# A minibinder against the cell wall-binding protein YocH

The starting design was a 64-residue, three-helix minibinder set against the strands and neighbouring loops of YocH from Jeotgalibaca porci. All structures and binding outcomes here were computed, not measured.

Target sequence: MAAENAEKETEPAKEESNEKPKEDTSKEEVPTSGATRMMESTAYSYSEPGSGHITASGLDLYDNPQAIAVDPSVIPLNSIVNVEGYGVAIAADTGGAIKGNIIDVHFTTVEKCVAWGRRQVKVTVMS

Starting binder: RRNFFAAFRDDIKRRLARGEDVTDDDFERWYNAFRRENGGDPAMLLSRRMARAMFLHFLRQAAQ

A model of the two together, with the target as the first chain:
Amino acid sequence: MAAENAEKETEPAKEESNEKPKEDTSKEEVPTSGATRMMESTAYSYSEPGSGHITASGLDLYDNPQAIAVDPSVIPLNSIVNVEGYGVAIAADTGGAIKGNIIDVHFTTVEKCVAWGRRQVKVTVMS
Amino acid sequence: RRNFFAAFRDDIKRRLARGEDVTDDDFERWYNAFRRENGGDPAMLLSRRMARAMFLHFLRQAAQ
Repeated sequence: MAAENAEKETEPAKEESNEKPKEDTSKEEVPTSGATRMMESTAYSYSEPGSGHITASGLDLYDNPQAIAVDPSVIPLNSIVNVEGYGVAIAADTGGAIKGNIIDVHFTTVEKCVAWGRRQVKVTVMS
Repeated sequence: RRNFFAAFRDDIKRRLARGEDVTDDDFERWYNAFRRENGGDPAMLLSRRMARAMFLHFLRQAAQ
């Protein structure tokens, strides 16, 4: 294998840009839609005992099964999210075990829940 | 203006508060705008059926 070329650069090192000091106490770069985080996901189905088909925010899973359960202190109810591998969904539900950095994606069949398993997913809050 | 869904929900709320109808044409405009903004990303899939169910959910929410 050829060895790496020696790095050499001759540029007009002429960057006298004034950097602005930027350490405000109240400067918030409010992220718009598109904020992304890694979360742990399980899956559930309305056909399981105790789930029901009406979510905490009033969504009927018979009408829209594309929904997730969240901790509302982390992702507000009725937020629209994209969950990698699952798709765009409404954060419409809660659950006793769904706290912190955990979500629970809904499928209409237990077979799909089993196939999903427990996994790390990238979640983008769109709203 | 990347808060497309939030802006759409707010618009539905405003229309209903004024006594205006929210129609299937409004849904079509919303869905076409969503596809235009996100249709090139395969991770951003939202079927028309699910989008419509989402739209109806927002309507129910806004009517309460």

Binder helix 3 lay across target Leu59, Asn64 to Gln66, Ile80 and Ile90, with hydrogen bonds to Ser57 and Asn78. The preceding binder loop, Ala43 to Leu46, ran beside target Asn82 and Val88. From helix 1, Phe5 touched target Ile80 and Met126, while Arg9 hydrogen-bonded to target Ser127 and the Asn78 backbone.

## Helix 3 and the loop before it

Round 1 made the swap H57Y, and predicted binding was stronger. Like histidine, tyrosine rested on target Leu59 and Ile90 and hydrogen-bonded to Asn78. Its longer reach probably helped, since it also lay against Asn78 and bonded to the side chain and backbone of target Ser57. Binder Phe58 gained contact with target Ile90. This design became the reference, the best so far and the base for further swaps.

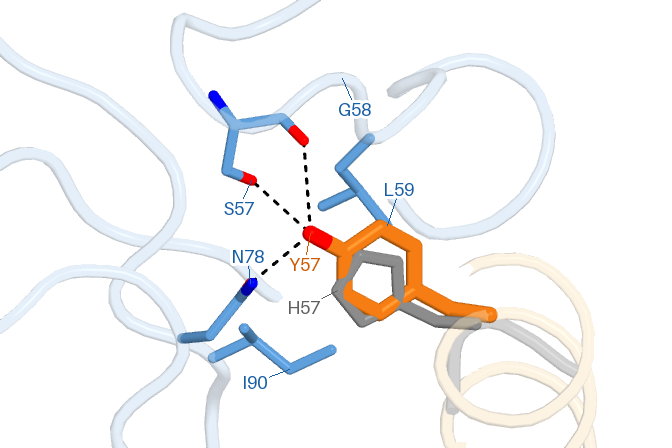
H57Y beside target Ser57, Leu59, Asn78 and Ile90, with the old side chain gray, the new one orange and target residues blue. Dashes in these pictures mark polar contacts in a single prediction; the text follows the consensus of the predictions, so the two can differ.

In round 2, M50I strengthened predicted binding and was kept. Methionine had touched target Pro65 and Gln66, whereas the shorter, branched isoleucine touched only Gln66, and the binder settled differently. The contacts alone did not explain the gain.

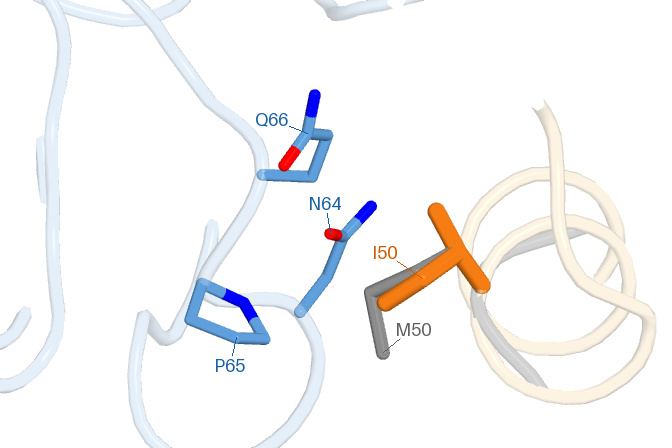
M50I near target Asn64, Pro65 and Gln66, with the old binder overlaid on the new pose.

Round 3 tried Y57F, which weakened predicted binding. The ring still met target Leu59, Asn78 and Ile90, but without the hydroxyl its hydrogen bonds to Ser57 and Asn78 were gone. In this background, that loss apparently outweighed a new contact between binder Met54 and target Ala89. The reference kept Tyr57.

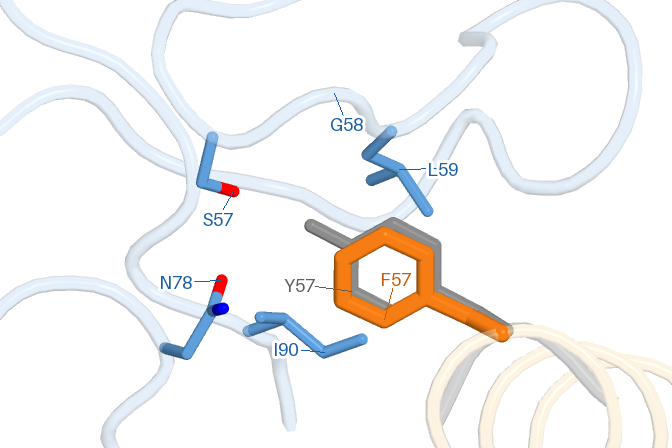
Y57F among target Ser57, Leu59, Asn78 and Ile90.

Round 4 paired L45P with Q61K, giving stronger predicted binding. Proline preserved leucine's contact with target Gly87 and its backbone hydrogen bond to Val88, and may have stiffened the loop. Glutamine had by then only grazed target Ser57 and Asn78, while lysine bonded to the Ser57 backbone. The binder also moved on the target. Both swaps were carried forward, though neither could be credited alone.

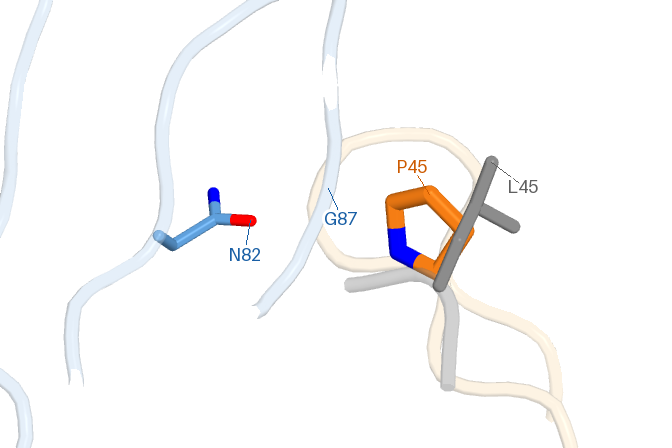
L45P next to target Asn82 and Gly87.

With D25A, A33D, R35E and Y57F together in round 5, predicted binding grew stronger, and all four entered the reference. The three helix 2 positions had no lasting target contact before or after. Phe57 again gave up tyrosine's hydrogen bonds while staying against target Leu59, Asn78 and Ile90. The binder repositioned, bringing its Phe8 and Arg9 against target Ile80. Since Y57F alone had been unfavourable, the helix 2 swaps or those from round 4 probably offset or altered its effect.

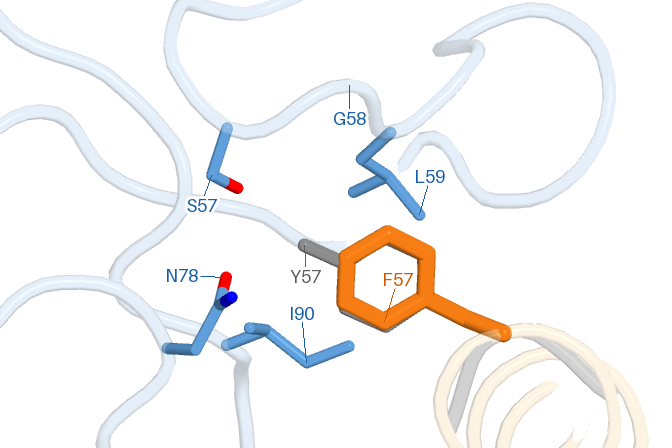
Y57F by target Ser57, Leu59, Asn78 and Ile90, with the old binder superposed on the new pose.

A53G, in round 6, left predicted binding weaker and was dropped. Alanine's methyl group had rested on target Asn64, which glycine hardly reached, and binder Phe8 lost target Ile80. Glycine's flexibility may also have loosened the helix.

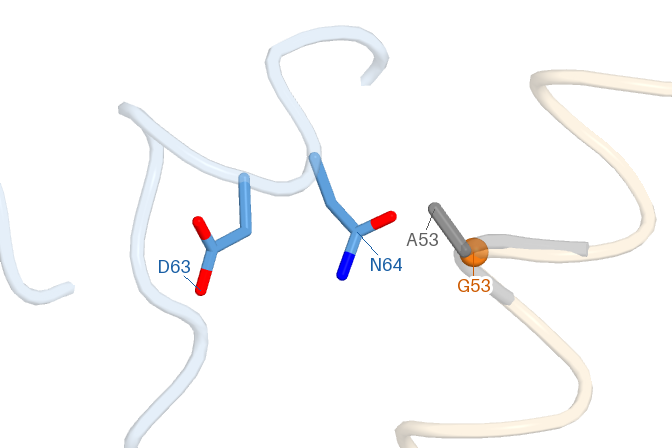
A53G beside target Asp63 and Asn64.

Round 7 introduced M44Q, and predicted binding was much weaker. Methionine had fitted against target Asn82, Val88 and Met126; glutamine only brushed them, and binder Phe8 came off target Ile80. Although similar in length, a polar amide probably suited this largely hydrophobic patch poorly. Met44 stayed.

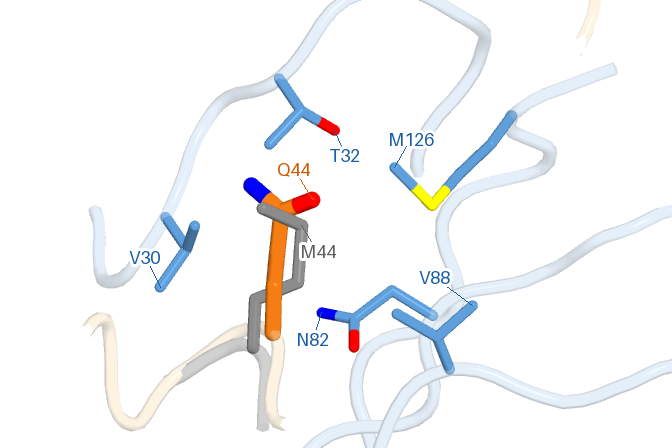
M44Q with target Asn82, Val88 and Met126.

Round 8 restored two starting residues through F57H and K61Q, making predicted binding far weaker. Both hydrogen-bonded to target Asn78, histidine still touched Leu59 and Ile90, and binder Met54 gained target Ala89. However, the ring's packing against Asn78 and lysine's bond to target Ser57 disappeared. Binder Phe8 and Arg9 also left target Ile80, and binder Asn3 lost a hydrogen bond to the target Met126 backbone. The new contacts apparently could not repay these losses, and the reference stood.

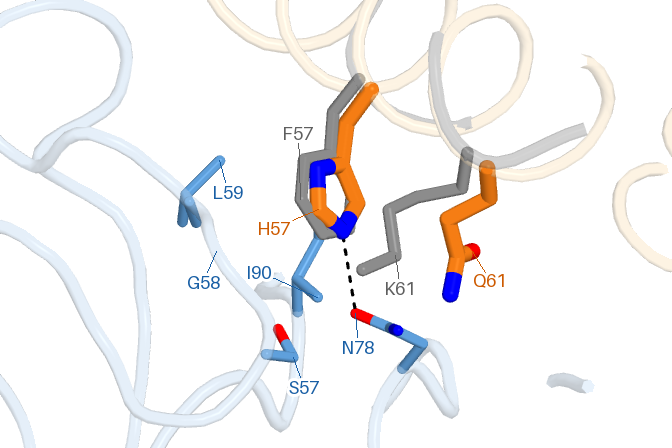
F57H and K61Q near target Ser57, Leu59, Asn78 and Ile90.

## Helix 1 and helix 3 contacts

Round 9 combined N3I and I50L; predicted binding was much weaker, and neither was kept. Asn3 had bonded to the target Met126 backbone and Ile50 had touched target Gln66, but the variant could not be placed reliably. Isoleucine cannot form side-chain hydrogen bonds and leucine branches differently from isoleucine, so either swap could have contributed.

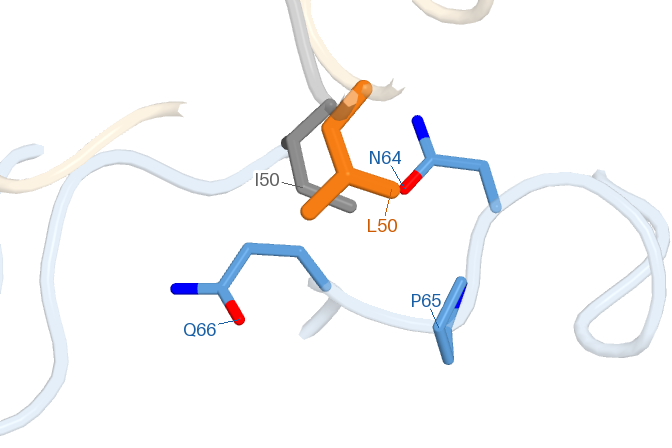
I50L beside target Asn64, Pro65 and Gln66.

In round 10, R9N weakened predicted binding sharply and was discarded. Arginine had bonded to the target Asn78 backbone while lying along Ile80. Asparagine, probably too short to do the same, merely skimmed target Ile80 and Ser127. Binder Phe8 lost its Ile80 contact too.

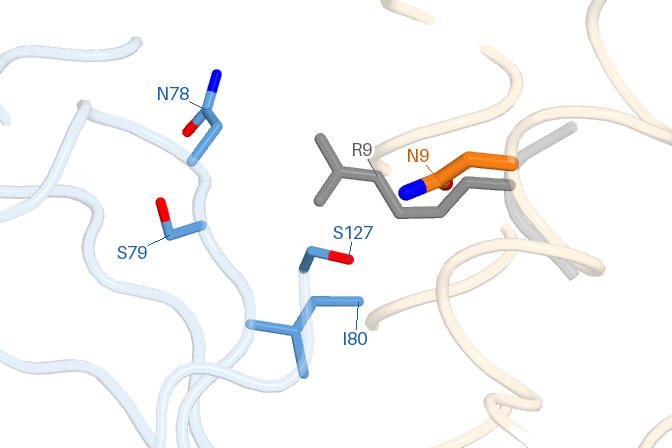
R9N with target Asn78, Ser79, Ile80 and Ser127.

F57N and R60Y came together in round 11, with far weaker predicted binding. Phe57 had covered target Leu59, Asn78 and Ile90, and Arg60 had bonded to the target Gly58 backbone. No dependable arrangement emerged for the variant, so the loss of the ring could not be separated from that of the hydrogen-bond donor. The reference was unchanged.

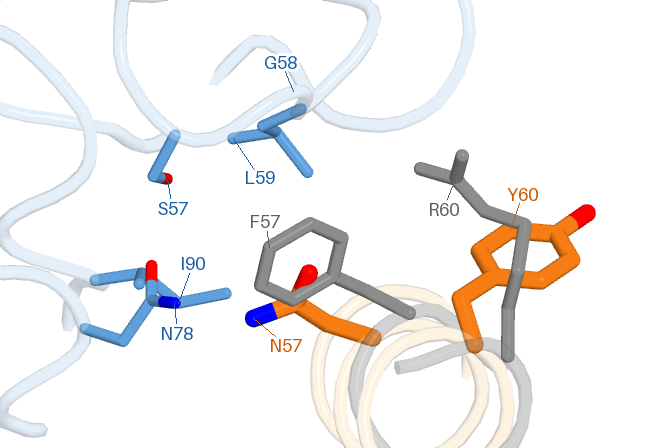
F57N and R60Y overlaid on the earlier pose, near target Gly58, Leu59, Asn78 and Ile90.

Round 12 tested R9I with F58D, and predicted binding fell steeply. Both original residues had contacted target Asn78 and Ile80, with Phe58 also reaching Ile90; the variant's placement was uncertain. Losing arginine's hydrogen bond and putting a charge against hydrophobic side chains were both plausible causes. Neither swap was retained.

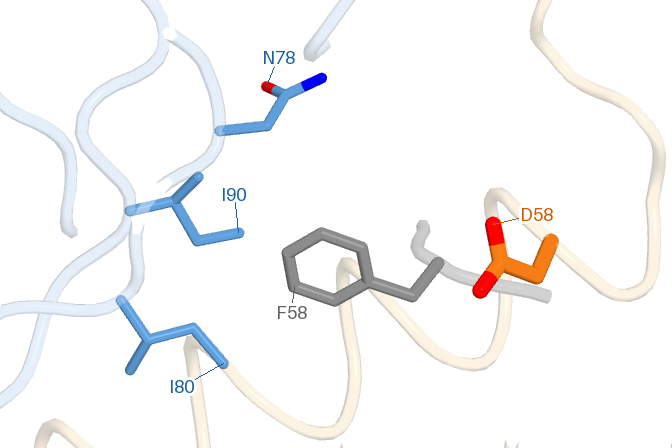
F58D overlaid on the earlier pose, beside target Asn78, Ile80 and Ile90.

## The helical scaffold and the strand-facing surface

R18P, in round 13, made predicted binding much weaker and was set aside. Arg18 had no consistent target contact, yet the variant had no convincing position on YocH. Proline lacks the backbone amide hydrogen that helices rely on, so it may have disrupted helix 1.

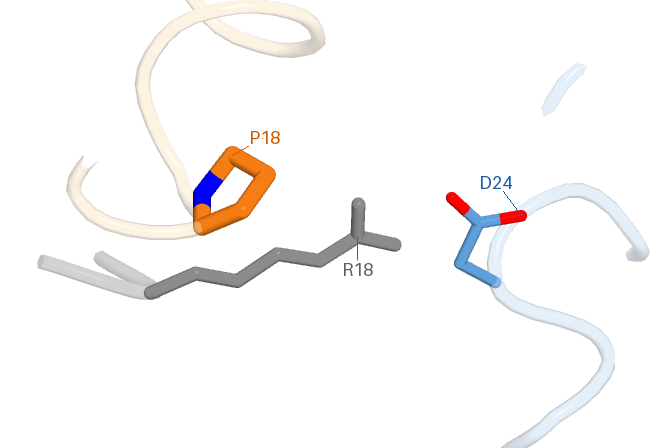
R18P overlaid on the earlier pose, with target Asp24.

Round 14 joined R9E to M44A and gave far weaker predicted binding. The variant could not be positioned with confidence. Glutamate could not donate arginine's hydrogen bond to the target Asn78 backbone, and alanine was probably too small to replace methionine against target Asn82, Val88 and Met126. Either could have mattered, and both were dropped.

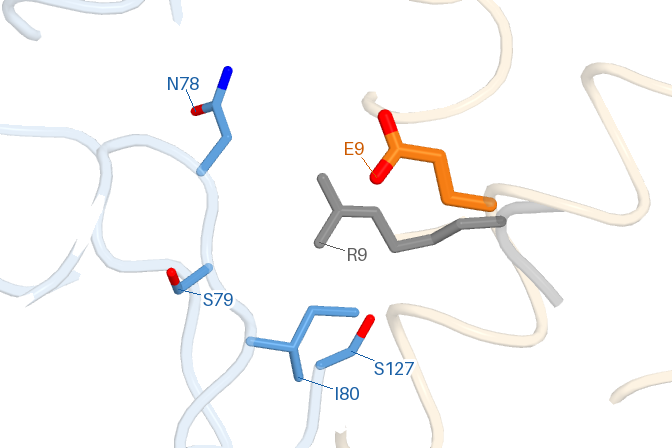
R9E overlaid on the earlier pose, near target Asn78, Ile80 and Ser127.

Round 15 brought N32D and F34Y, and predicted binding was stronger, making this the new reference. Neither helix 2 position had held a steady target contact. Afterwards Asp32 still had none, and Tyr34 only grazed target Val88, so the contacts offered little explanation.

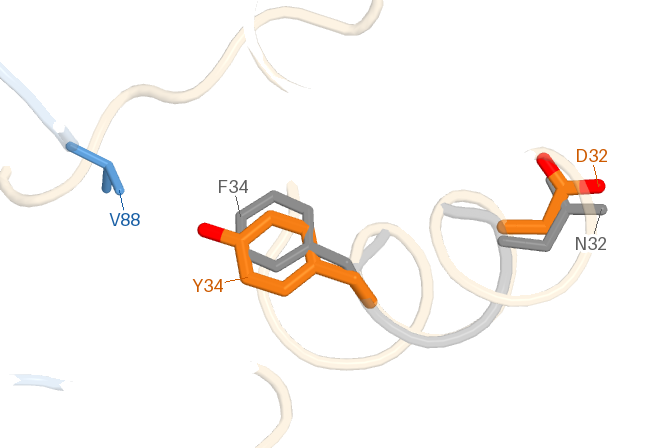
F34Y and N32D, with target Val88.

After F5L and M44R in round 16, predicted binding was much weaker. Phe5 had lain against target Ile80, Val88 and Met126, and Met44 against Asn82 and Met126. The variant found no reliable seat and was not kept. The smaller leucine, the charged arginine or both may have spoiled this hydrophobic cluster.

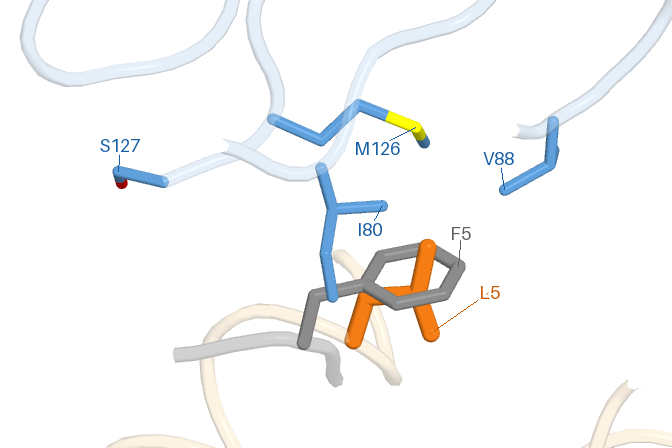
F5L among target Ile80, Val88, Met126 and Ser127.

Round 17 made the swap F58Y, which weakened predicted binding. Tyrosine stayed against target Ile80 and Ile90 but traded packing against Asn78 for a hydrogen bond to its backbone. That bond may not have covered the cost of taking a hydroxyl out of water. Phe58 remained.

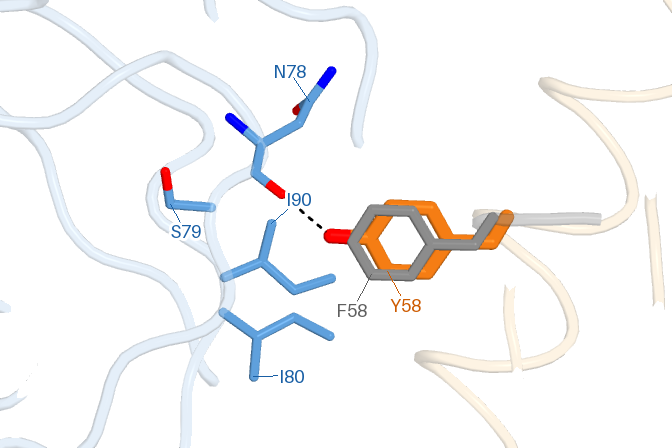
F58Y beside target Asn78, Ile80 and Ile90.

In round 18, R9F with K61Y gave far weaker predicted binding, and neither was adopted. Phenylalanine kept contact with target Ile80 but lost arginine's bond to the Asn78 backbone. Tyrosine only brushed target Ser57 and Asn78, where lysine had bonded to the Ser57 backbone. Binder Asn3 also lost its bond to target Met126, and binder Phe57 left target Ile90. Rings seemed poor substitutes for flexible donors at one or both positions.

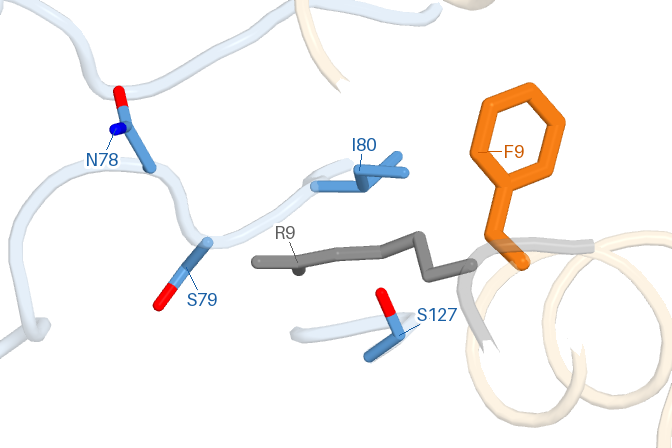
R9F near target Asn78, Ser79, Ile80 and Ser127.

## The whole interface

The best design was the reference from round 15, with far stronger predicted binding than the start and a confidently modelled interface. It carried D25A, N32D, A33D, F34Y, R35E, L45P, M50I, H57F and Q61K.

Final binder: RRNFFAAFRDDIKRRLARGEDVTDADFERWYDDYERENGGDPAMPLSRRIARAMFLFFLRKAAQ

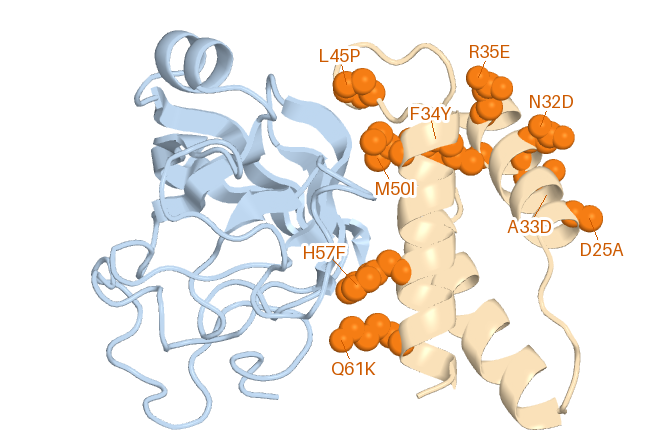
The final complex, with the target pale blue, the binder pale orange and side chains that differ from the start as orange spheres.

The predictions favored hydrophobic cover over target Leu59, Ile80, Val88, Ile90 and Met126, supplied by binder Phe5, Met44, Leu46, Met54, Phe57 and Phe58. Single swaps supported methionine over glutamine at binder position 44, isoleucine over methionine at 50, alanine over glycine at 53 and phenylalanine over tyrosine at 58. Position 57 suited a large aromatic ring: tyrosine did best in direct comparisons, and phenylalanine advanced only alongside other swaps.

Around that patch, the predictions favored hydrogen bonds to the target backbone: from the long donors Arg9 and Lys61 to target Asn78 and Ser57 respectively, from Asn3 to target Met126, and between the Pro45 backbone and target Val88. They disfavored shortening Arg9, adding polar or charged groups to the hydrophobic contacts at 44 and 58, and placing proline in helix 1, even at a position with no steady target contact.